# Mutating a nanobody against a RelE/StbE family toxin

The target is an addiction module toxin of the RelE/StbE family, and the binder is a nanobody of 119 residues. The starting design has no settled position on the target, so there are no reliable contacts to inspect at the outset. Every structure and binding effect described here is a computational prediction, not a measurement.

Target sequence: MMELHWTTHAIQDREAIYDYIEANNPSAALALDELFAEKAARLINQPSLGRPGRVPGTREWVAHQNYILVYDVVGRSVRMLRILHAARQWPP

Starting design: QVQLVESGGGVVQPGRSLRLSCAASGFTISLFTMGWYRQAPGKQRELVAYILSFGDRTRYADSVKGRFTISRDNSKNTMYLQMNSLKPEDTAVYYCARPVSSDGDDHYWGQGTQVTVSS

The predicted pose of the binder on its target:
């Protein structure tokens, strides 16, 4: 069984997205953050769900129409690296 | 396997306090938003409070603001609901949950603990 880890940058991304949405719609902010956590947890059992990412060594999963989960797999750990808005230019 | 076990419910008089506990196993509680829900007879289950995985940020239903406090102790993998100034309207089965989006499995729920507030 693989382990799930959220990096500091990924947590910061979650916080920024939550704060942005919560300003106008607290229920939507909660629902979206729950979706991120739930989708990430699926990667424990299905780490190949994402496609090879734009940064070598990473994978990307379009887990929401507007957001992409960026992660890698190192040993027995799935590491959530970033959450990107789908229209966002990344890496900068 | 995910398990959530509530405790601390009971029968109390209006104005008294109770503290509910939710012991989690099978996952690390600090990685997920956790919530307390309640269901009174003949009503739909409703959100009471939640605590986010980051910043220990909390939100409350209007009906319990100022009276209830959600918290967690990550070292014990346990979430709490401190319920002060209880009213008959708070009578319900209280469930702890790890919320899950509509795109996934249903919420992970505990078995529930009954809280009854009556004189």

Residues are numbered sequentially along each chain, not by an antibody scheme. All mutations are in the binder, whose three binding loops are CDR1, CDR2 and CDR3. Each mutant is made from the running best and compared with it.

Mutant 1. Introducing L31E and F32Y into CDR1 and S102L into CDR3 leaves predicted affinity for the target about unchanged. The mutations add a negative charge, a hydroxyl group and a hydrophobic side chain, respectively. Neither design can be placed reliably on the target, so contacts cannot tell us whether the effects are small or cancel out. The starting design remains the running best.

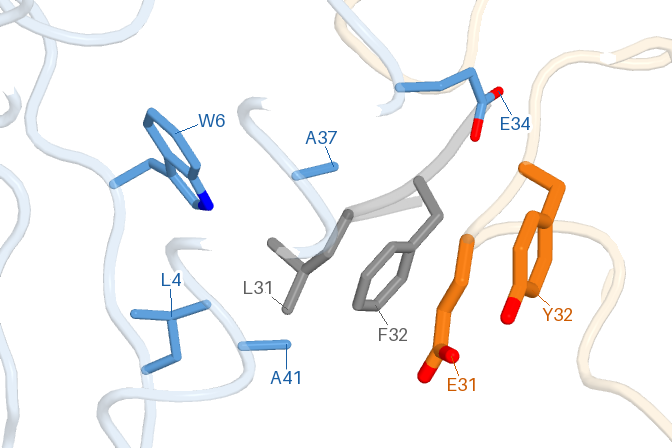
Close-up of F32Y and L31E with target Leu4, Trp6, Glu34, Ala37 and Ala41, showing old side chains in gray, new ones in orange and target residues in blue. Throughout, dashed lines are the polar contacts of just the one model drawn; some don't hold up in repeat predictions, and the text doesn't count them.

Mutant 2. The affinity prediction for P99V, G104A and D105L shows no real departure from the running best. These mutations make CDR3 more hydrophobic and remove a proline, a glycine and a negative charge. The binder still finds no definite position, and the mutations are dropped.

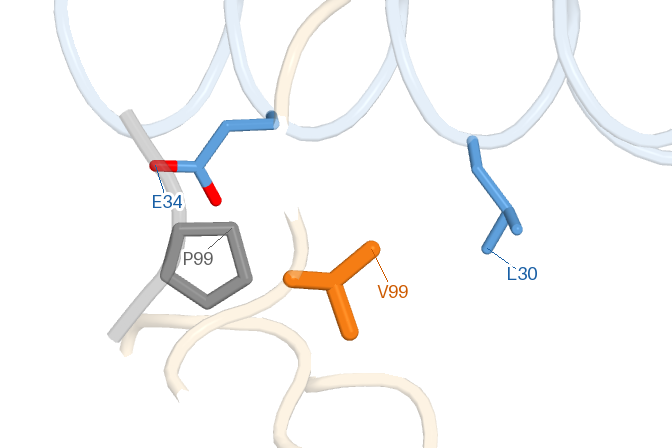
Close-up of P99V with target Leu30 and Glu34.

Mutant 3. L31E alone is predicted to give a poorer binder than the running best. It exchanges a hydrophobic CDR1 side chain for a charged one, but there is no dependable interface to explain the loss. Since mutant 1 carries the same mutation and holds level, F32Y and S102L together appear to offset it. The starting design stays.

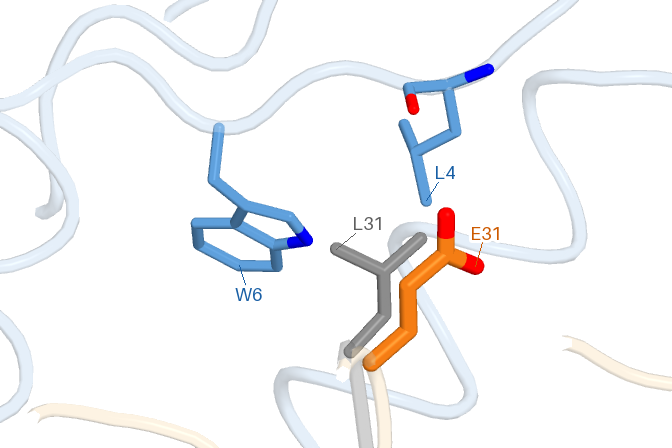
Close-up of L31E with target Leu4 and Trp6.

Mutant 4. With F32Y, T33I and S102L, modelled binding outperforms the running best, and the binder takes up a defined position on a helical face of the target. In CDR1, Tyr32 lies against target Glu34 and Ala37, while Ile33 meets target Tyr18, Leu30 and Asp33. In CDR3, Leu102 rests on target Ser27 and Leu30. Covering the nonpolar surfaces of target Tyr18 and Leu30 plausibly helps. All three mutations are carried forward in the new running best.

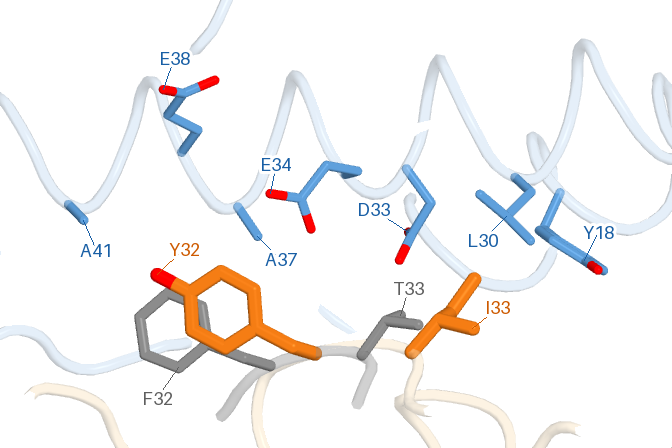
Close-up of T33I and F32Y with target Tyr18, Leu30, Asp33, Glu34 and Ala37.

Mutant 5. The binder is changed by the reversion I33T, and what follows for predicted binding is impairment. The packing of Ile33 against target Tyr18, Leu30 and Asp33 disappears along with the defined position. This single change isolates Ile33 as necessary to the previous gain. Threonine is also branched, but it is shorter and polar, so it probably covers that patch less well. Ile33 stays.

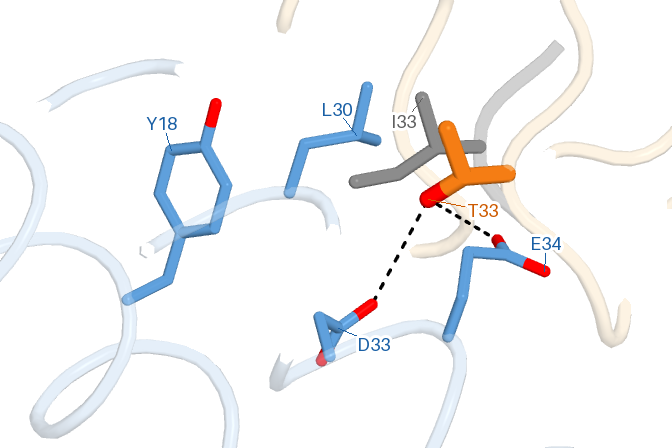
Close-up of I33T with target Tyr18, Leu30, Asp33 and Glu34.

Mutant 6. Introducing Y50N, P99I and S101M greatly decreases predicted affinity. In the running best, Tyr50 of CDR2 grazes target Tyr18 and Glu22, while in CDR3 Pro99 sits against target Leu30 and Ser101 brushes target Ala31. The mutant has no reliable placement and is set aside. Losing an aromatic ring or the stiffness of proline could be responsible, but the effects cannot be separated.

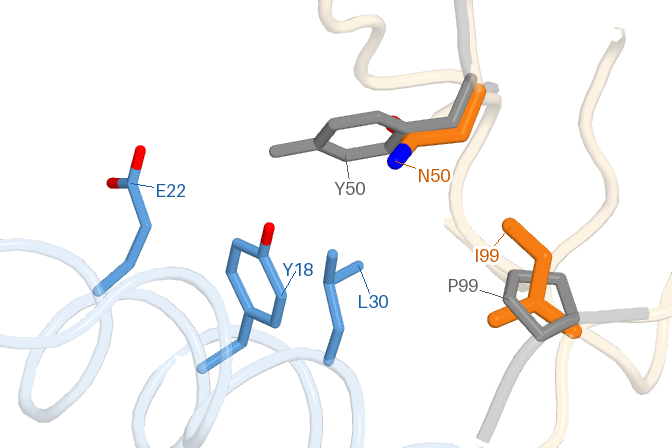
Close-up of Y50N and P99I with target Tyr18, Glu22 and Leu30.

Mutant 7. The affinity prediction for F54K, R57L and R59N, all in CDR2, is a steep decline from the running best. Before the change, Phe54 lies against target Arg14, Glu15 and Tyr18, and Arg57 and Arg59 form salt bridges with target Asp19 and Glu22, respectively. Giving up an aromatic contact and two charge pairs at once may be why the mutant no longer settles on the target. It is discarded.

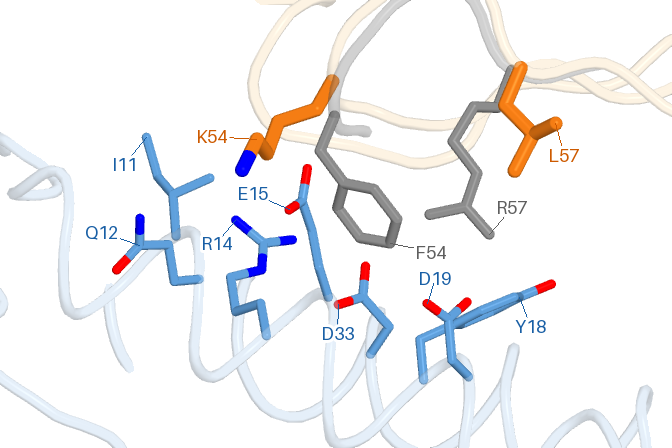
Close-up of F54K and R57L, laid onto the earlier design's pose, with target Arg14, Glu15, Tyr18 and Asp19.

Mutant 8. I33W is expected to give a far poorer binder than the running best. Isoleucine fits among target Tyr18, Leu30 and Asp33, whereas tryptophan yields no clear binding arrangement. The double ring is probably too bulky. Taken with the threonine result, this suggests that position 33 needs the right size as well as nonpolar character, and Ile33 is kept.

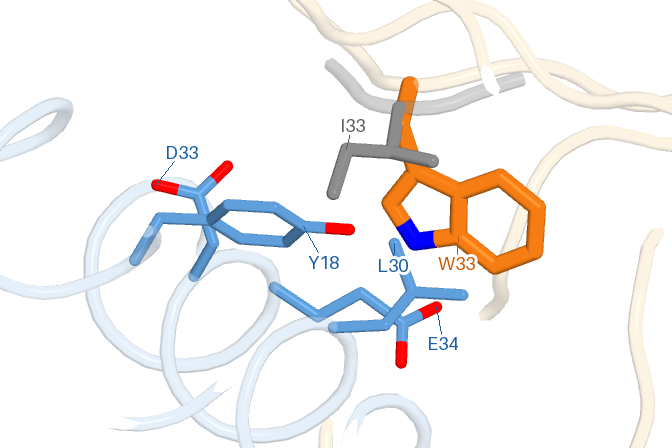
Close-up of I33W with target Tyr18, Leu30, Asp33 and Glu34.

Mutant 9. With S53R, V100W and Y108H, modelled binding falls far short of the running best, and the binder's position becomes uncertain. Ser53 of CDR2 hydrogen-bonds to target Arg14 and Asp33, so an arginine there might crowd the site or repel Arg14. In CDR3, Val100 only skims target Ala31 and Glu34, and Tyr108 has no lasting contact. No one mutation can be blamed, and none is kept.

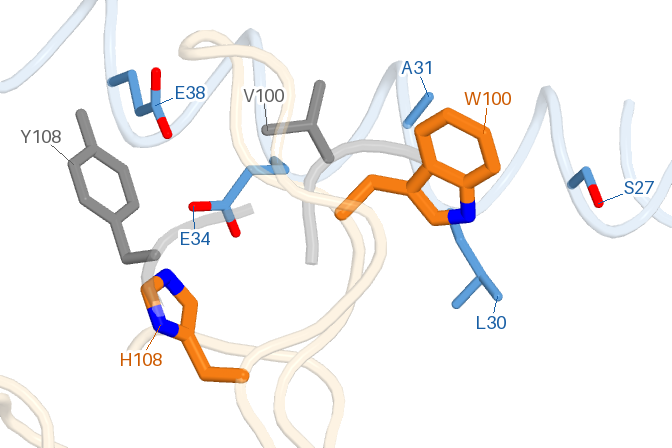
Close-up of V100W and Y108H with target Ser27, Leu30, Ala31, Glu34 and Glu38.

Mutant 10. The binder is changed by R57Y, and the predicted result is severely impaired binding. Tyrosine is neutral and cannot replace the salt bridge from Arg57 to target Asp19, and the mutant loses its defined position. Because the mutation comes alone, it shows the value of this arginine more directly than mutant 7 does. Arg57 stays.

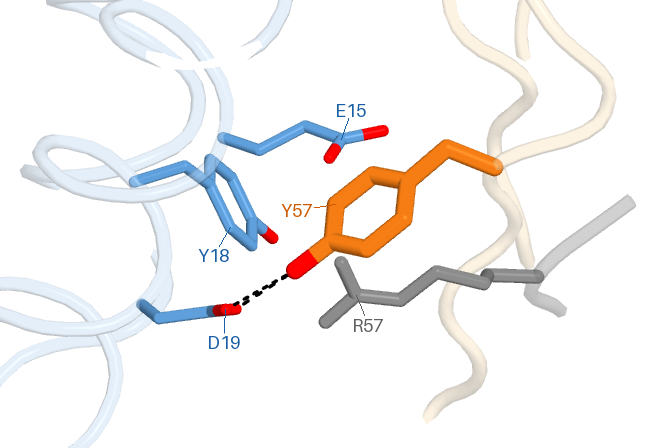
Close-up of R57Y with target Glu15, Tyr18 and Asp19.

Mutant 11. Introducing Y50M leaves predicted affinity essentially unchanged. Tyr50 makes glancing contact with target Tyr18 and Glu22, and Met50 makes equally light contact with target Tyr18 and Leu30. Such a loosely engaged position seems able to accept another large, mostly nonpolar side chain. Binder Arg98 in CDR3 also gains a salt bridge to target Glu38, without net benefit. The running best keeps Tyr50.

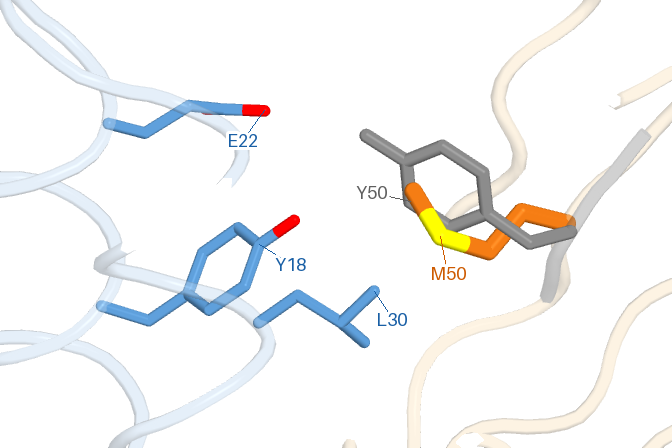
Close-up of Y50M with target Tyr18, Glu22 and Leu30.

Mutant 12. The affinity prediction for V100N is a decline from the running best. Val100 has only marginal contact with target Ala31 and Glu34, yet with asparagine the binder cannot be placed reliably. Those light contacts hardly explain the loss. Valine may help shape CDR3, or a polar amide may be costly beside the interface. Val100 is retained.

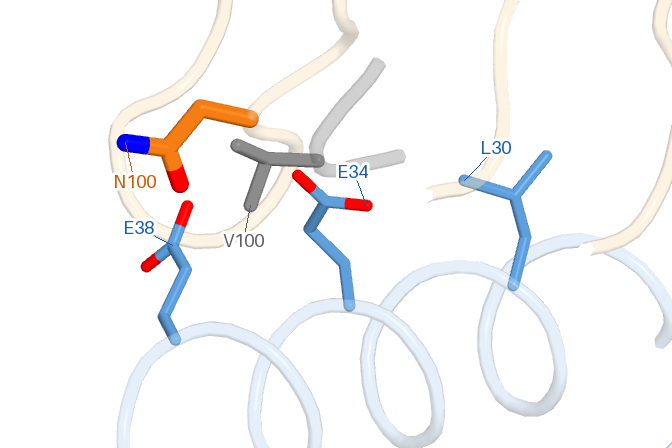
Close-up of V100N with target Leu30, Glu34 and Glu38.

Mutant 13. L31E is predicted to give a far better binder than the running best. Glu31 keeps the backbone hydrogen bond to target Arg14 but gives up leucine's packing against target Trp6. Elsewhere, binder Tyr32 gains contact with target Glu38, Ile33 gains a backbone hydrogen bond to target Glu34, and Arg98 moves its salt bridge from target Glu34 to Glu38. Glu31 makes no salt bridge itself, so the gain may come from this wider adjustment. The same mutation is harmful in mutant 3, which shows how much its effect depends on the surrounding sequence. This mutant becomes the running best.

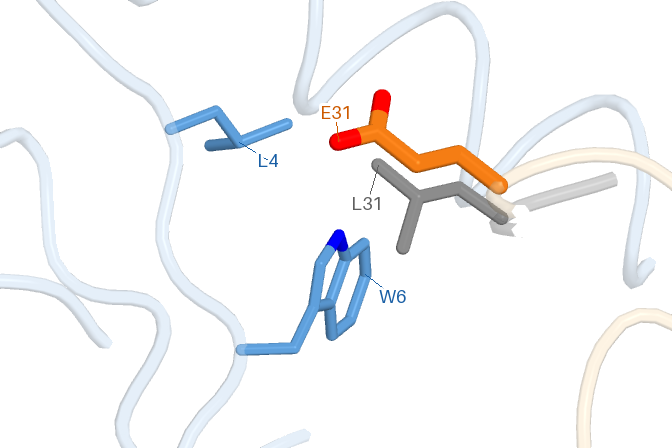
Close-up of L31E with target Leu4 and Trp6.

Mutant 14. With E31L, I33T and M34T in CDR1, modelled binding underperforms the running best by a wide margin, and no stable placement remains. Before the change, Glu31 bonds through its backbone to target Arg14, Ile33 contacts target Tyr18, Leu30, Asp33 and Glu34, and Met34 has no consistent contact. The first two mutations undo known gains and could account for the loss, so we learn little about M34T. The set is dropped.

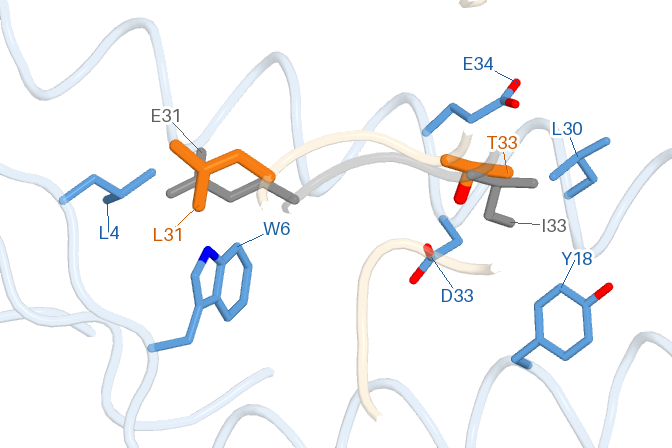
Close-up of I33T and E31L with target Trp6, Tyr18, Leu30, Asp33 and Glu34.

Mutant 15. The binder is changed by S53T, V100I and L102F, and computed binding is strongly impaired. In the running best, Ser53 hydrogen-bonds to target Arg14 and Asp33, and Val100 brushes target Ala31 and Glu34. Leu102 now lies against target Ala31, Leu32 and Leu35, with a hydrogen bond between its backbone and that of Ala31. Each mutation keeps similar chemistry but adds bulk, so crowding may explain why the mutant finds no definite position. None is kept.

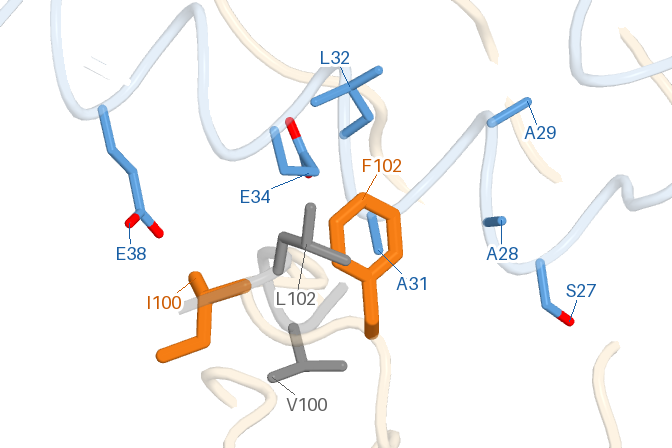
Close-up of L102F and V100I, laid onto the earlier design's pose, with target Ser27, Ala31, Leu32 and Glu34.

Mutant 16. Introducing I33M, F54N and S101Y sharply decreases predicted affinity and leaves the binder's position unresolved. All three replace engaged residues. Ile33 covers the target patch around Tyr18 and Leu30, and Phe54 meets target Arg14, Glu15 and Tyr18. Ser101 now sits against target Glu34 and Leu35 and hydrogen-bonds to Glu38. A more flexible chain, a lost ring or added bulk could each be at fault, and the running best stands.

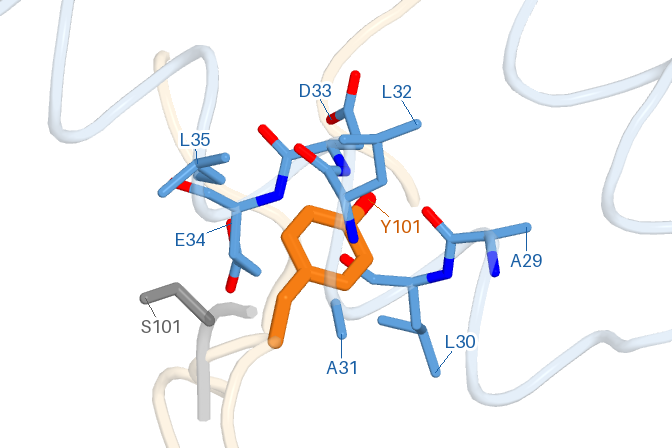
Close-up of S101Y, laid onto the earlier design's pose, with target Leu30, Ala31, Glu34 and Leu35.

Mutant 17. The affinity prediction for M34T, G55S and D106Y is an improvement over the running best. Ser55 in CDR2 makes a faint new contact with target Glu15, while binder positions 34 and 106 have no lasting contact before or after. Elsewhere, binder Phe54 gains packing against target Trp6 and Ile11, and Arg98 regains its salt bridge to target Glu34. In exchange, Tyr32 leaves target Glu38, and the hydrogen bonds from Ile33 to target Glu34 and from Ser53 to target Asp33 disappear. The benefit may be indirect, through loop shape or less negative charge facing an acidic surface. No single mutation can take the credit, and all three pass into the new running best.

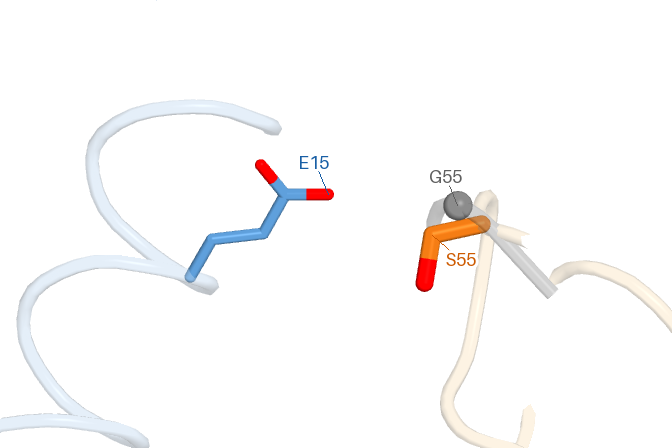
Close-up of G55S with target Glu15.

Mutant 18. E31N, F54Y and P99I are expected to give a poorer binder than the running best, though it keeps a defined position. Asn31 retains the backbone bond to target Arg14 but lacks the contact with target Trp6 that Glu31 has by now acquired. Tyr54 meets target Trp6, Ile11 and Arg14, as Phe54 does. Ile99 rests on target Leu30 where Pro99 rests on Glu34, and binder Val100 shifts the opposite way. Ser53 recovers its bond to target Asp33, and Leu102 trades packing against target Ser27 for a backbone hydrogen bond. Lost packing or a rearranged CDR3 may outweigh the added bonds. The mutant is set aside.

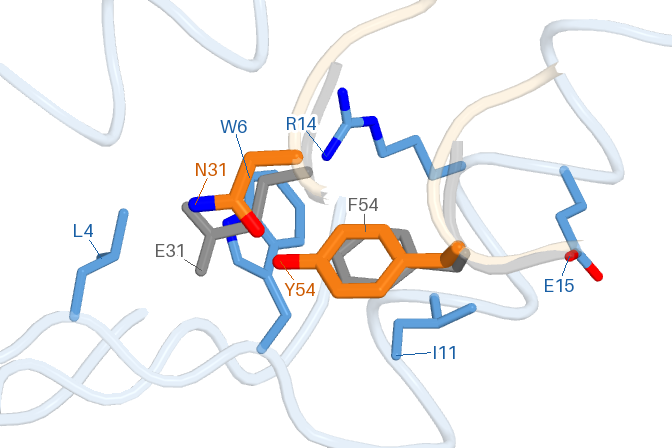
Close-up of F54Y and E31N with target Leu4, Trp6, Ile11, Arg14 and Glu15.

Mutant 19. With I33H, R59K and L102S, modelled binding falls far below the running best, and the binder has no dependable placement. Polar side chains replace Ile33, which covers target Tyr18, Leu30 and Asp33, and Leu102, which covers target Pro26, Ser27 and Leu30. Lysine keeps the charge of Arg59 but may not reproduce its salt bridge to target Glu22. Lost hydrophobic cover is a plausible cause, though it is not isolated. None of the three is kept.

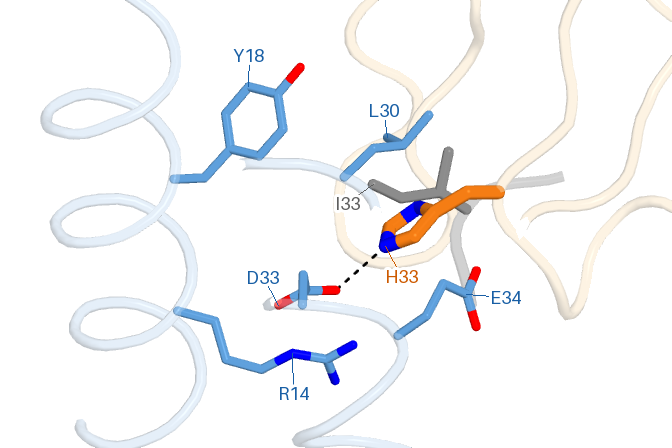
Close-up of I33H with target Arg14, Tyr18, Leu30, Asp33 and Glu34.

The best design overall is mutant 17, which differs from the start by L31E, F32Y, T33I, M34T, G55S, S102L and D106Y. It is predicted to bind far better than the starting design, and its interface is modelled with confidence.

Final design: QVQLVESGGGVVQPGRSLRLSCAASGFTISEYITGWYRQAPGKQRELVAYILSFSDRTRYADSVKGRFTISRDNSKNTMYLQMNSLKPEDTAVYYCARPVSLDGDYHYWGQGTQVTVSS

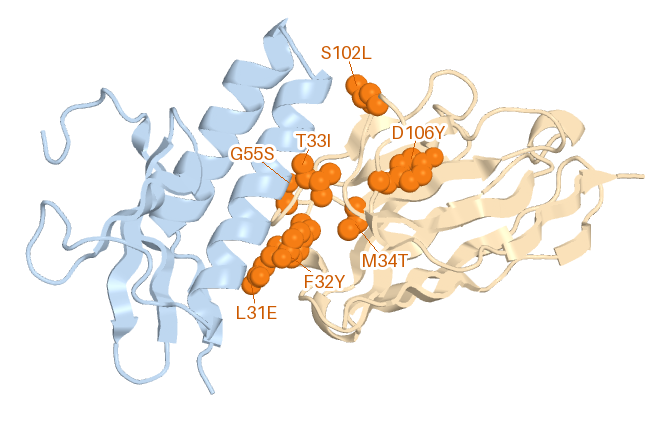
The whole final complex, with the target in pale blue, the binder in pale orange and the side chains that differ from the start as orange spheres.

Against this target, the predictions favor a binder that covers the nonpolar patch around target Tyr18 and Leu30 with hydrophobic side chains of moderate size. Binder Ile33 is the clearest case, since both threonine and tryptophan do worse. Binder Tyr50, Leu52, Val100 and Leu102 complete the cover, with methionine tolerated at position 50. Nearby, binder Phe54 sets an aromatic ring against target Trp6, Ile11 and Arg14, and Tyr32 and Pro99 lie against target Glu34. Glutamate is favored at binder position 31, though its benefit appears only with Tyr32, Ile33 and Leu102 already in place.

Around this center, the predictions favor positive charges facing the target's acidic residues: binder Arg57 for Asp19, Arg59 for Glu22, and Arg98 for Glu34 and Glu38. Of these, only Arg57 is tested alone. The predictions argue most directly against losing that arginine, placing a polar or very bulky residue at binder position 33, or putting a polar amide at position 100. Enlarging binder residues 53 and 100 to 102, or replacing Phe54 or Pro99, also looks unfavorable, although that evidence comes only from combined mutations.